Mutating an antibody Fv against ribonuclease P protein component

The target, ribonuclease P protein component: MKNFDKFSTNEEFSSVYKVGKKWHCEGVIIFYLNSYEKKIAVVASKKVGKAVVRNRSKRILRALFAKFERYLQDGKYIFVAKNEITELSFSRLEKNLKWGLKKLECFK

The starting Fv, numbered sequentially along each chain: VH: EVQLQQSGAEVVRSGASVKLSCTASGFDVDDLVVHWVKQRPEKGLEWIGWIFTSIGTIYVPKFQGKATMTADTSSNTAYLQLSSLTSEDTAVYYCNADDIFSKEYLDYWGQGTLVTVSA VL: DIVMTQSQKFMSTSVGDRVSITCKASQNINNYLAWYQQKPGQSPKLMIYSASTRATGVPDRFTGSGSGTDFTLTISNMQSEDLADYFCQQYYSPPFTFGAGTKLELK

In silico complex, binder last:
């Protein structure tokens, strides 16, 4: 959270979503683009639910990112909440994210 | 099953504005990255930009001030507004959408809207 | 802006031929290249993405190859329904530019 900033431009988001590595986990999609910059964006599908549910899901993903961020490589990350996220416990979602980040080779 | 339905052909005067629509079915427009593409026979395909309501818009510099992209969740419709029309704006305009949430590479096109700018 | 060049505007061909359409990028775009087919009065249809991956439902006779700056769409055993305009597009960096197109025509 303190070590990673929000995306500064929509072009940054476009680059990560188009050319970044992608991993689908239950409840979440991870995009990663190798970069000297340290950036994070969180989005939620409308399929997750109403705005209150989507905002809560995004807060959960930001909290999980904050738990991992000091162990992560520099780069640009997008976390996407999928519809399954509402059925997952925090610990299961954490396990899914850790596995996905490992598969994308994002840990130092 | 997924369709992008565009509004009908427009004949408009030079100097006026026009607003084109692209209505999604089978998907929520807020979950789509909606691209707009201009096509003239002699100029080919020109990418205008994209809109993704969670993030914002990108415009190619030549279309800054000419084109305005918006989306309306209640009608499930993306819009392209073209202002200060000239003969150079006569073209077919396509909406094209990515579903960023799909495992599959999905690429959907509307049928196109012909805009004709008259003197 | 990344310029996408399709040097042949027209190509004459016959049913059954092997046809190769080329596209050159003005800078390295890795494999972030798509090929589109467009028939008269229709919207573009995605044929190939990531330089060499066929989109769902695209026949095996369509193959994409190349990386970096030089790319090729090859149609083996050309069919009459393959007569169309073909465009490359880079999606490496905005703006996502298109080539000018190559129109396949019957000899």

All structures and outcomes below were predicted by a model and, though plausible, have not been checked by experiment.

1. Phenylalanine in place of light-chain Tyr32, with histidine in place of light-chain Tyr91, was predicted to be neutral. Phe32 still lay against target Val19 but lacked the hydroxyl that had hydrogen-bonded to its backbone. His91 only grazed target Lys18, where tyrosine had packed. Neither lost contact seemed essential, and the starting design remained the parent.

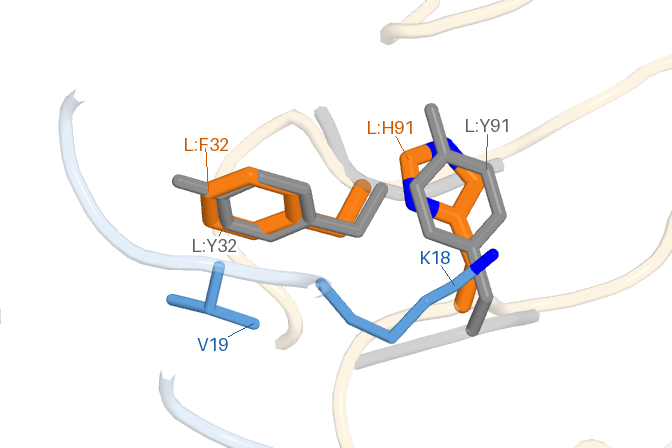
Light-chain Tyr32 to phenylalanine and Tyr91 to histidine, with old side chains gray, new ones orange, and target Lys18 and Val19 blue. Here and below, any dashes link polar atoms that lie close in one sampled model; the text counts only contacts that most of the models share.

2. With glutamate in place of heavy-chain Asp31 and isoleucine in place of light-chain Tyr91, computed binding went down sharply. The longer acid left target Ser45 and Lys46 for a salt bridge with Lys47, and heavy-chain Asp28 and Asp30 also lost hold of Lys46. Ile91 still touched target Lys18, but either mutation could have been responsible.

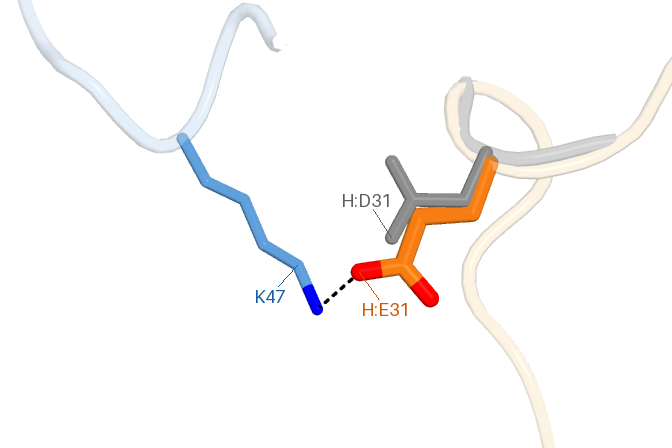
Heavy-chain Asp31 to glutamate near target Lys47, with the parent overlaid on the mutant's pose.

3. The mutant with aspartate in place of heavy-chain Ser54 and phenylalanine in place of heavy-chain Ile100 ranked far worse. It could not be placed reliably on the target, so its contacts were unknown. Ile100 had nestled among target Phe13, Tyr17 and Phe31, where a ring may have been too bulky, and Asp54 would have brought a charge near nonpolar target Val43.

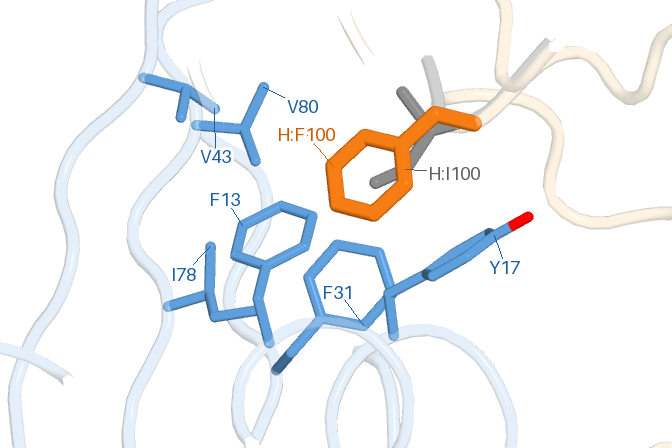
Heavy-chain Ile100 to phenylalanine, overlaid on the parent's pose, with target Phe13, Tyr17, Phe31, Val43, Ile78 and Val80.

4. Glutamate in place of heavy-chain Asp28 and tyrosine in place of heavy-chain Gly56 were predicted to destabilize the complex greatly. Asp28 had rested on target Lys46, and Gly56 had skimmed target Asn10. No trustworthy structure emerged to explain the loss, though the loop may have needed glycine's small size or flexibility.

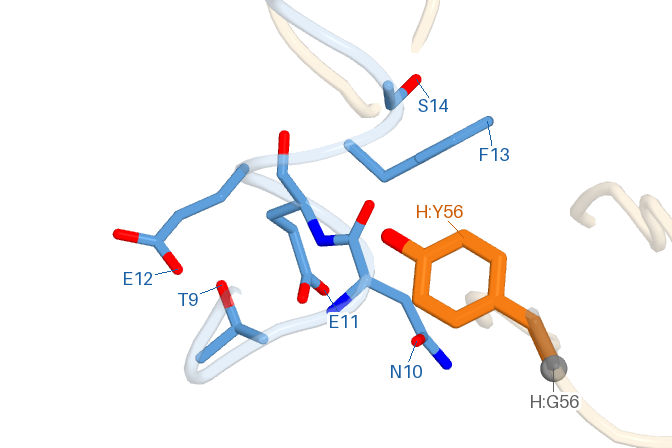
Heavy-chain Gly56 to tyrosine, overlaid on the parent's pose, with target Thr9 through Ser14.

5. Valine in place of heavy-chain Ile58, paired with leucine in place of light-chain Phe96, ranked worse. Val58 kept the contacts with target Asn10 and Glu11, but Leu96 scarcely reached target Lys18, which the ring had packed against. Heavy-chain Trp50 also lost its hydrogen bond to target Ser14. The smaller side chains probably fitted this helix more loosely.

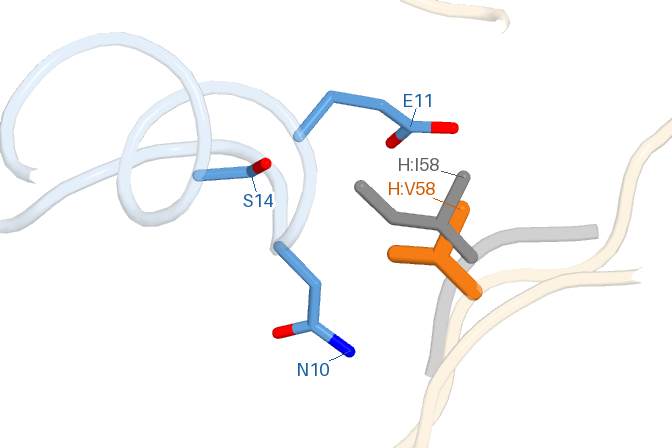
Heavy-chain Ile58 to valine, with target Asn10, Glu11 and Ser14.

6. Glycine in place of light-chain Tyr32 and lysine in place of light-chain Tyr91 were predicted to be strongly deleterious. Glycine gave up the hydrogen bond and nearly all the packing at target Val19, while Lys91 set a positive charge beside target Lys18. Both lost packing and repulsion were plausible causes.

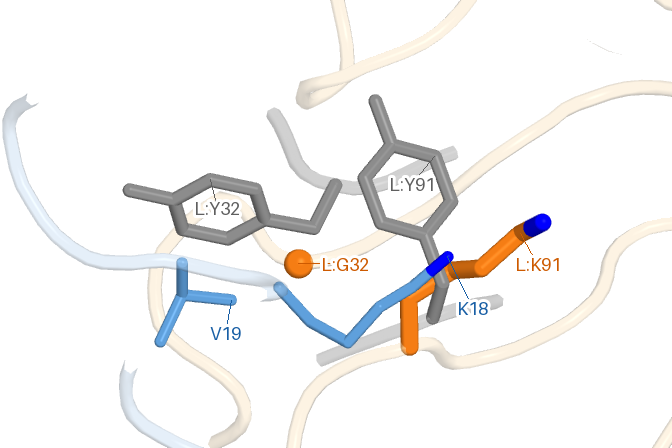
Light-chain Tyr91 to lysine and Tyr32 to glycine, with target Lys18 and Val19.

7. Arginine in place of heavy-chain Ile100, with aspartate in place of light-chain Tyr32, sent computed binding far down. The model found no dependable arrangement for the complex. Both mutations put charges where uncharged side chains had covered the target, at its aromatic cluster and at Val19, and burying an unpaired charge is usually costly.

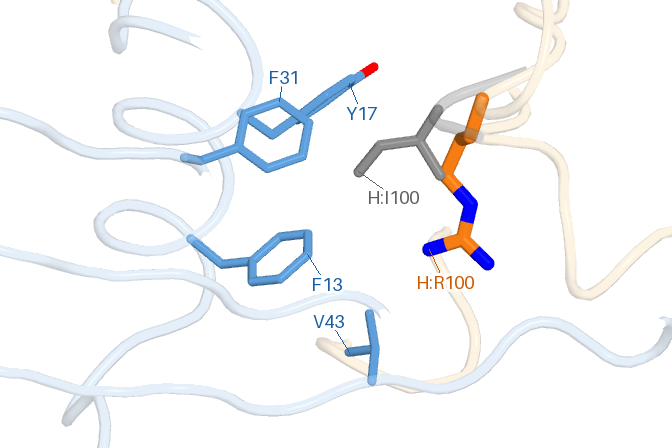
Heavy-chain Ile100 to arginine, overlaid on the parent's pose, with target Phe13, Tyr17, Phe31 and Val43.

8. With serine in place of heavy-chain Asp31 and glutamate in place of light-chain Tyr91, the Fv ranked far worse. Glu91 formed a salt bridge with target Lys18, but Ser31 kept none of aspartate's contacts with target Ser45 and Lys46. The Fv shifted, breaking the links from heavy-chain Asp30 to target Lys46 and heavy-chain His35 to target Tyr17. The new charge pair evidently did not compensate.

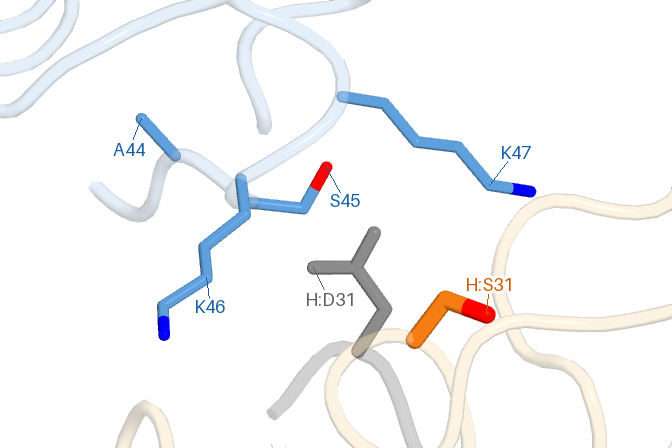
Heavy-chain Asp31 to serine, with target Ala44, Ser45, Lys46 and Lys47.

9. Isoleucine in place of heavy-chain Val33 and phenylalanine in place of light-chain Tyr32 were predicted to be beneficial, and this mutant became the parent. Ile33 met target Tyr17 as valine had, and Phe32 again touched target Val19 without the hydrogen bond. Since Phe32 had belonged to a neutral pair in mutant 1, isoleucine's extra carbon may have helped, but it was not tested alone.

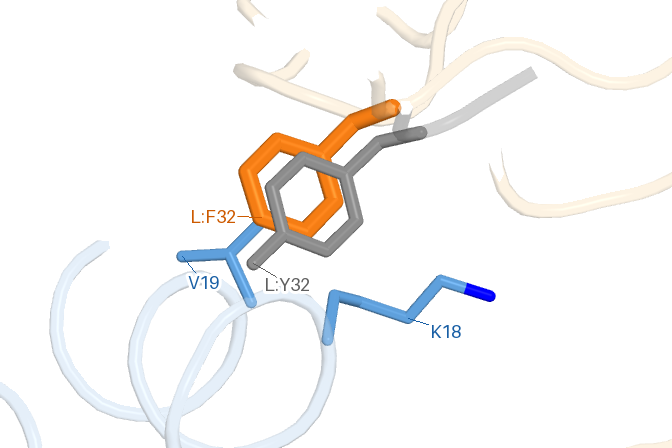
Light-chain Tyr32 to phenylalanine, with target Lys18 and Val19.

10. With tyrosine in place of both heavy-chain Phe101 and light-chain Phe96, computed binding went up. Tyr101 stayed against target Ile29 and Val80, reached Lys47 and hydrogen-bonded to Ser45. Tyr96 stayed against target Lys18 and hydrogen-bonded to Ser14. Each hydroxyl thus appeared to add a polar bond while its ring kept packing. Heavy-chain Asp31 also traded its bond to target Lys46 for a salt bridge with Lys47, and heavy-chain Thr73 engaged Lys46. Both mutations were carried forward.

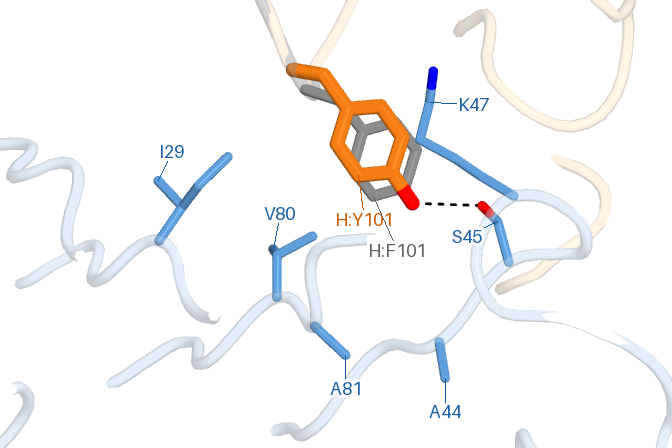
Heavy-chain Phe101 to tyrosine, with target Ile29, Ala44, Ser45, Lys47, Val80 and Ala81.

11. Leucine in place of heavy-chain Ile58 and glutamate in place of heavy-chain Lys103 left the ranking about level and were not kept. Leu58 preserved the contacts with target Asn10 and Glu11. Glu103 leaned on target His24 as lysine had, suggesting that charge mattered little there.

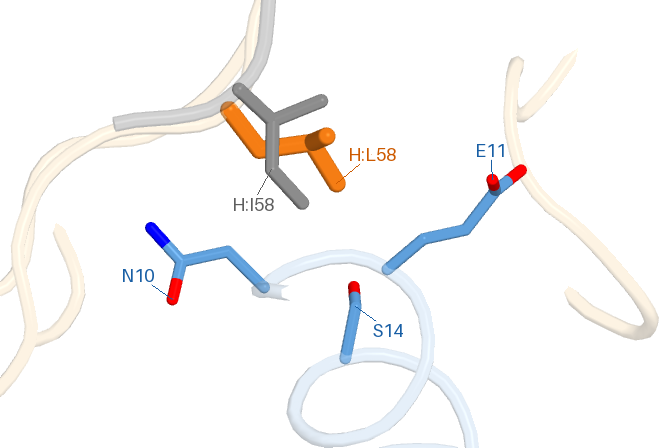
Heavy-chain Ile58 to leucine, with target Asn10, Glu11 and Ser14.

12. Glutamate in place of heavy-chain Lys103, now with threonine in place of light-chain Pro94, was predicted to be neutral. The two positions retained their respective partners, target His24 and Glu11. A new hydrogen bond from heavy-chain Tyr105 to target Lys18 brought no evident gain, and the parent stood.

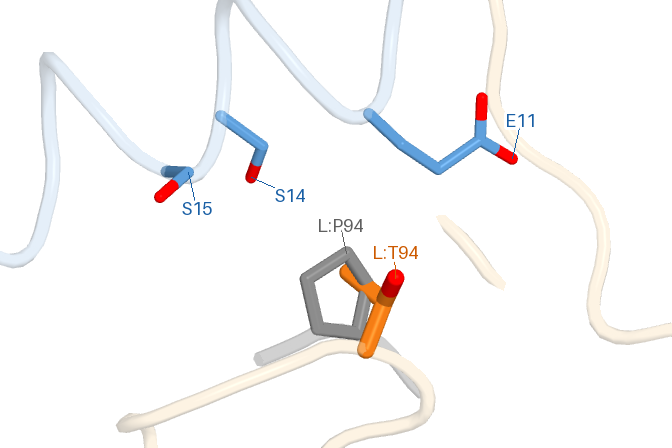
Light-chain Pro94 to threonine, with target Glu11, Ser14 and Ser15.

13. Leucine in place of heavy-chain Phe52 and valine in place of heavy-chain Ile100 were predicted to destabilize the complex severely. Leu52 left target Phe13 and Val43 for Tyr17. Val100 lost target Phe31, although its backbone bonded to Lys22, and heavy-chain Trp50 came away from target Phe13. The smaller residues probably covered the hydrophobic patch too poorly.

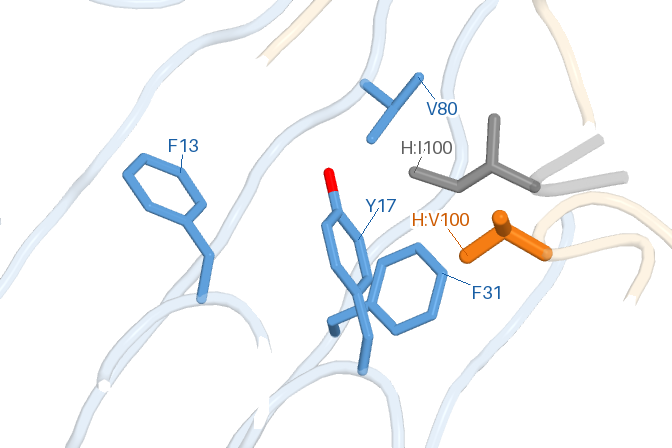
Heavy-chain Ile100 to valine, with target Phe13, Tyr17, Phe31 and Val80.

14. With glutamate in place of heavy-chain Asp31 and leucine in place of heavy-chain Ile58, computed binding hardly moved, so the parent was retained. Glu31 lost the hydrogen bond to target Ser45 but kept the Lys47 salt bridge, and Leu58 packed as isoleucine had. This tolerance suggested that mutant 2 had suffered from light-chain Ile91, or that glutamate's effect depended on the parent.

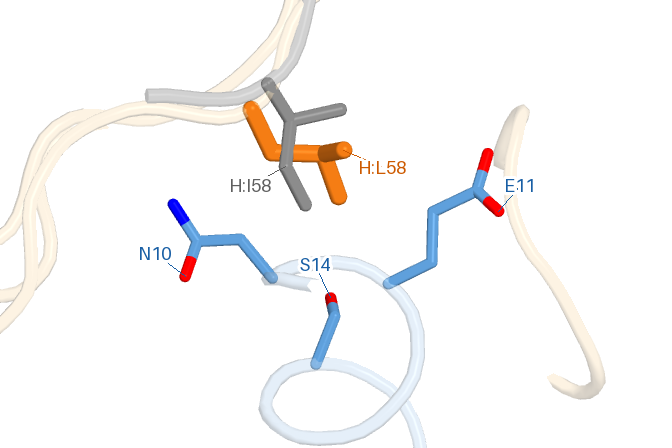
Heavy-chain Ile58 to leucine, beside target Asn10, Glu11 and Ser14.

15. Tyrosine in place of heavy-chain Lys103, with valine in place of light-chain Tyr92, ranked about the same and was set aside. Tyr103 still met target His24, and Val92, like its predecessor, only brushed target Ser15 and Val19. Both positions seemed peripheral.

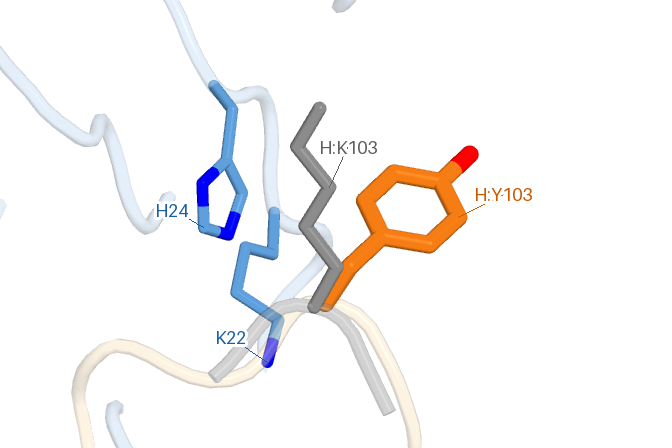
Heavy-chain Lys103 to tyrosine, with target Lys22 and His24.

16. Phenylalanine in place of both heavy-chain Asp98 and light-chain Tyr91 was predicted to be highly deleterious. Phe98 still touched target Tyr17 but could not form the salt bridge with Lys18. Phe91 stayed on that lysine and gained a backbone hydrogen bond to target Ser15, while heavy-chain Phe52 slipped off target Phe13 and Val43. The missing charge pair was a likely, though unproven, cause.

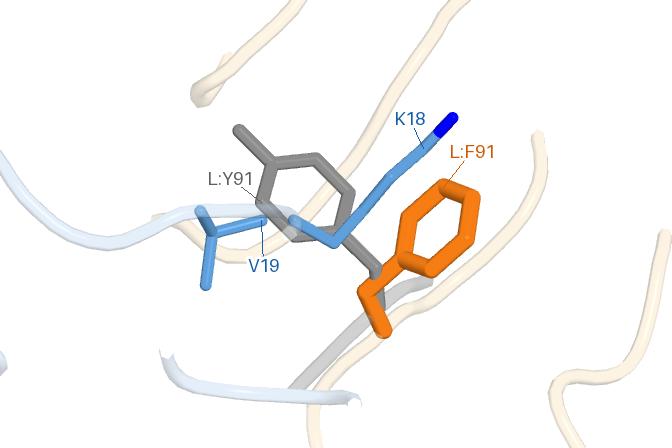
Light-chain Tyr91 to phenylalanine near target Lys18 and Val19, with the parent overlaid on the mutant's pose.

17. Proline in place of heavy-chain Ser54 and threonine in place of light-chain Pro94 were predicted to stabilize the complex, and both were kept. Pro54 settled against target Val43 and Ser45, which serine had hardly reached, while Thr94 maintained contact with target Glu11. Heavy-chain Asp30 gained a bond to the target Lys46 backbone, and heavy-chain Ile100 regained target Phe13. Thr94 had been in a neutral pair in mutant 12, hinting at, without isolating, a benefit from proline's packing or rigidity.

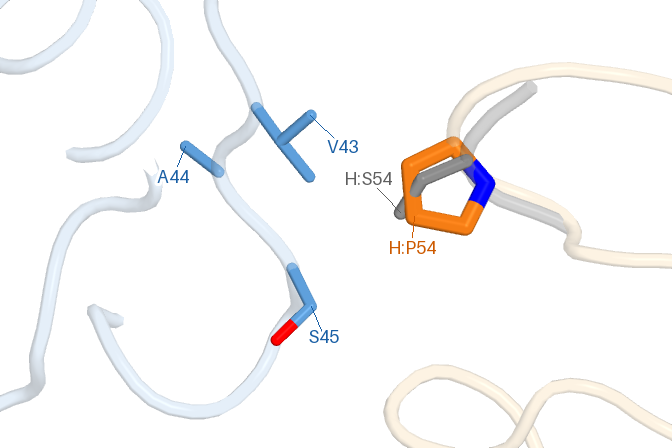
Heavy-chain Ser54 to proline, with target Val43, Ala44 and Ser45.

Mutant 17 was the best design and ranked far better than the start, with a confidently predicted interface. It had acquired heavy-chain Ile33, Pro54 and Tyr101, and light-chain Phe32, Thr94 and Tyr96.

Its sequence: VH: EVQLQQSGAEVVRSGASVKLSCTASGFDVDDLIVHWVKQRPEKGLEWIGWIFTPIGTIYVPKFQGKATMTADTSSNTAYLQLSSLTSEDTAVYYCNADDIYSKEYLDYWGQGTLVTVSA VL: DIVMTQSQKFMSTSVGDRVSITCKASQNINNFLAWYQQKPGQSPKLMIYSASTRATGVPDRFTGSGSGTDFTLTISNMQSEDLADYFCQQYYSTPYTFGAGTKLELK

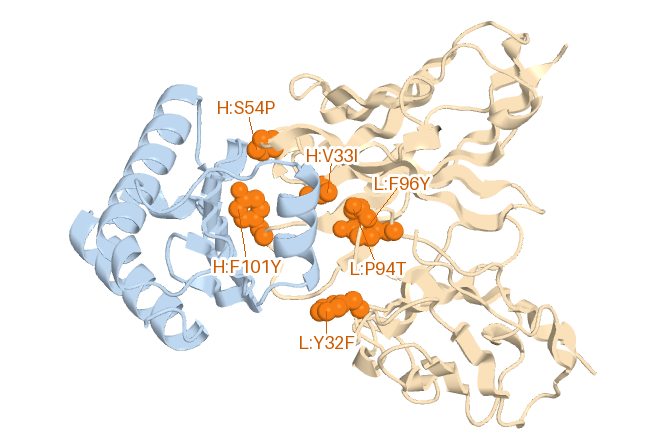
The final complex, with the target pale blue, the Fv pale orange and the side chains that differ from the start as orange spheres.

Overall, the predictions favored a closely fitted hydrophobic surface over target Phe13, Tyr17, Phe31 and Val43, supplied by heavy-chain Ile33, Trp50, Phe52, Pro54, Ile55 and Ile100. Around it they favored an acid at heavy-chain 98 for target Lys18, acids at heavy-chain 30 and 31 for target Ser45 through Lys47, and rings at light-chain 32 and 91 near target Val19 and Lys18. Tyrosines at heavy-chain 101 and light-chain 96 suited target Ser45 and Ser14, while heavy-chain 103 accepted varied side chains. Because mutations came in pairs, individual blame remained uncertain, but the predictions disfavored resizing or charging heavy-chain Ile100, shrinking the contacting aromatic residues, adding bulk at heavy-chain Gly56, removing the acid at heavy-chain 31 or 98, and placing a positive charge beside target Lys18.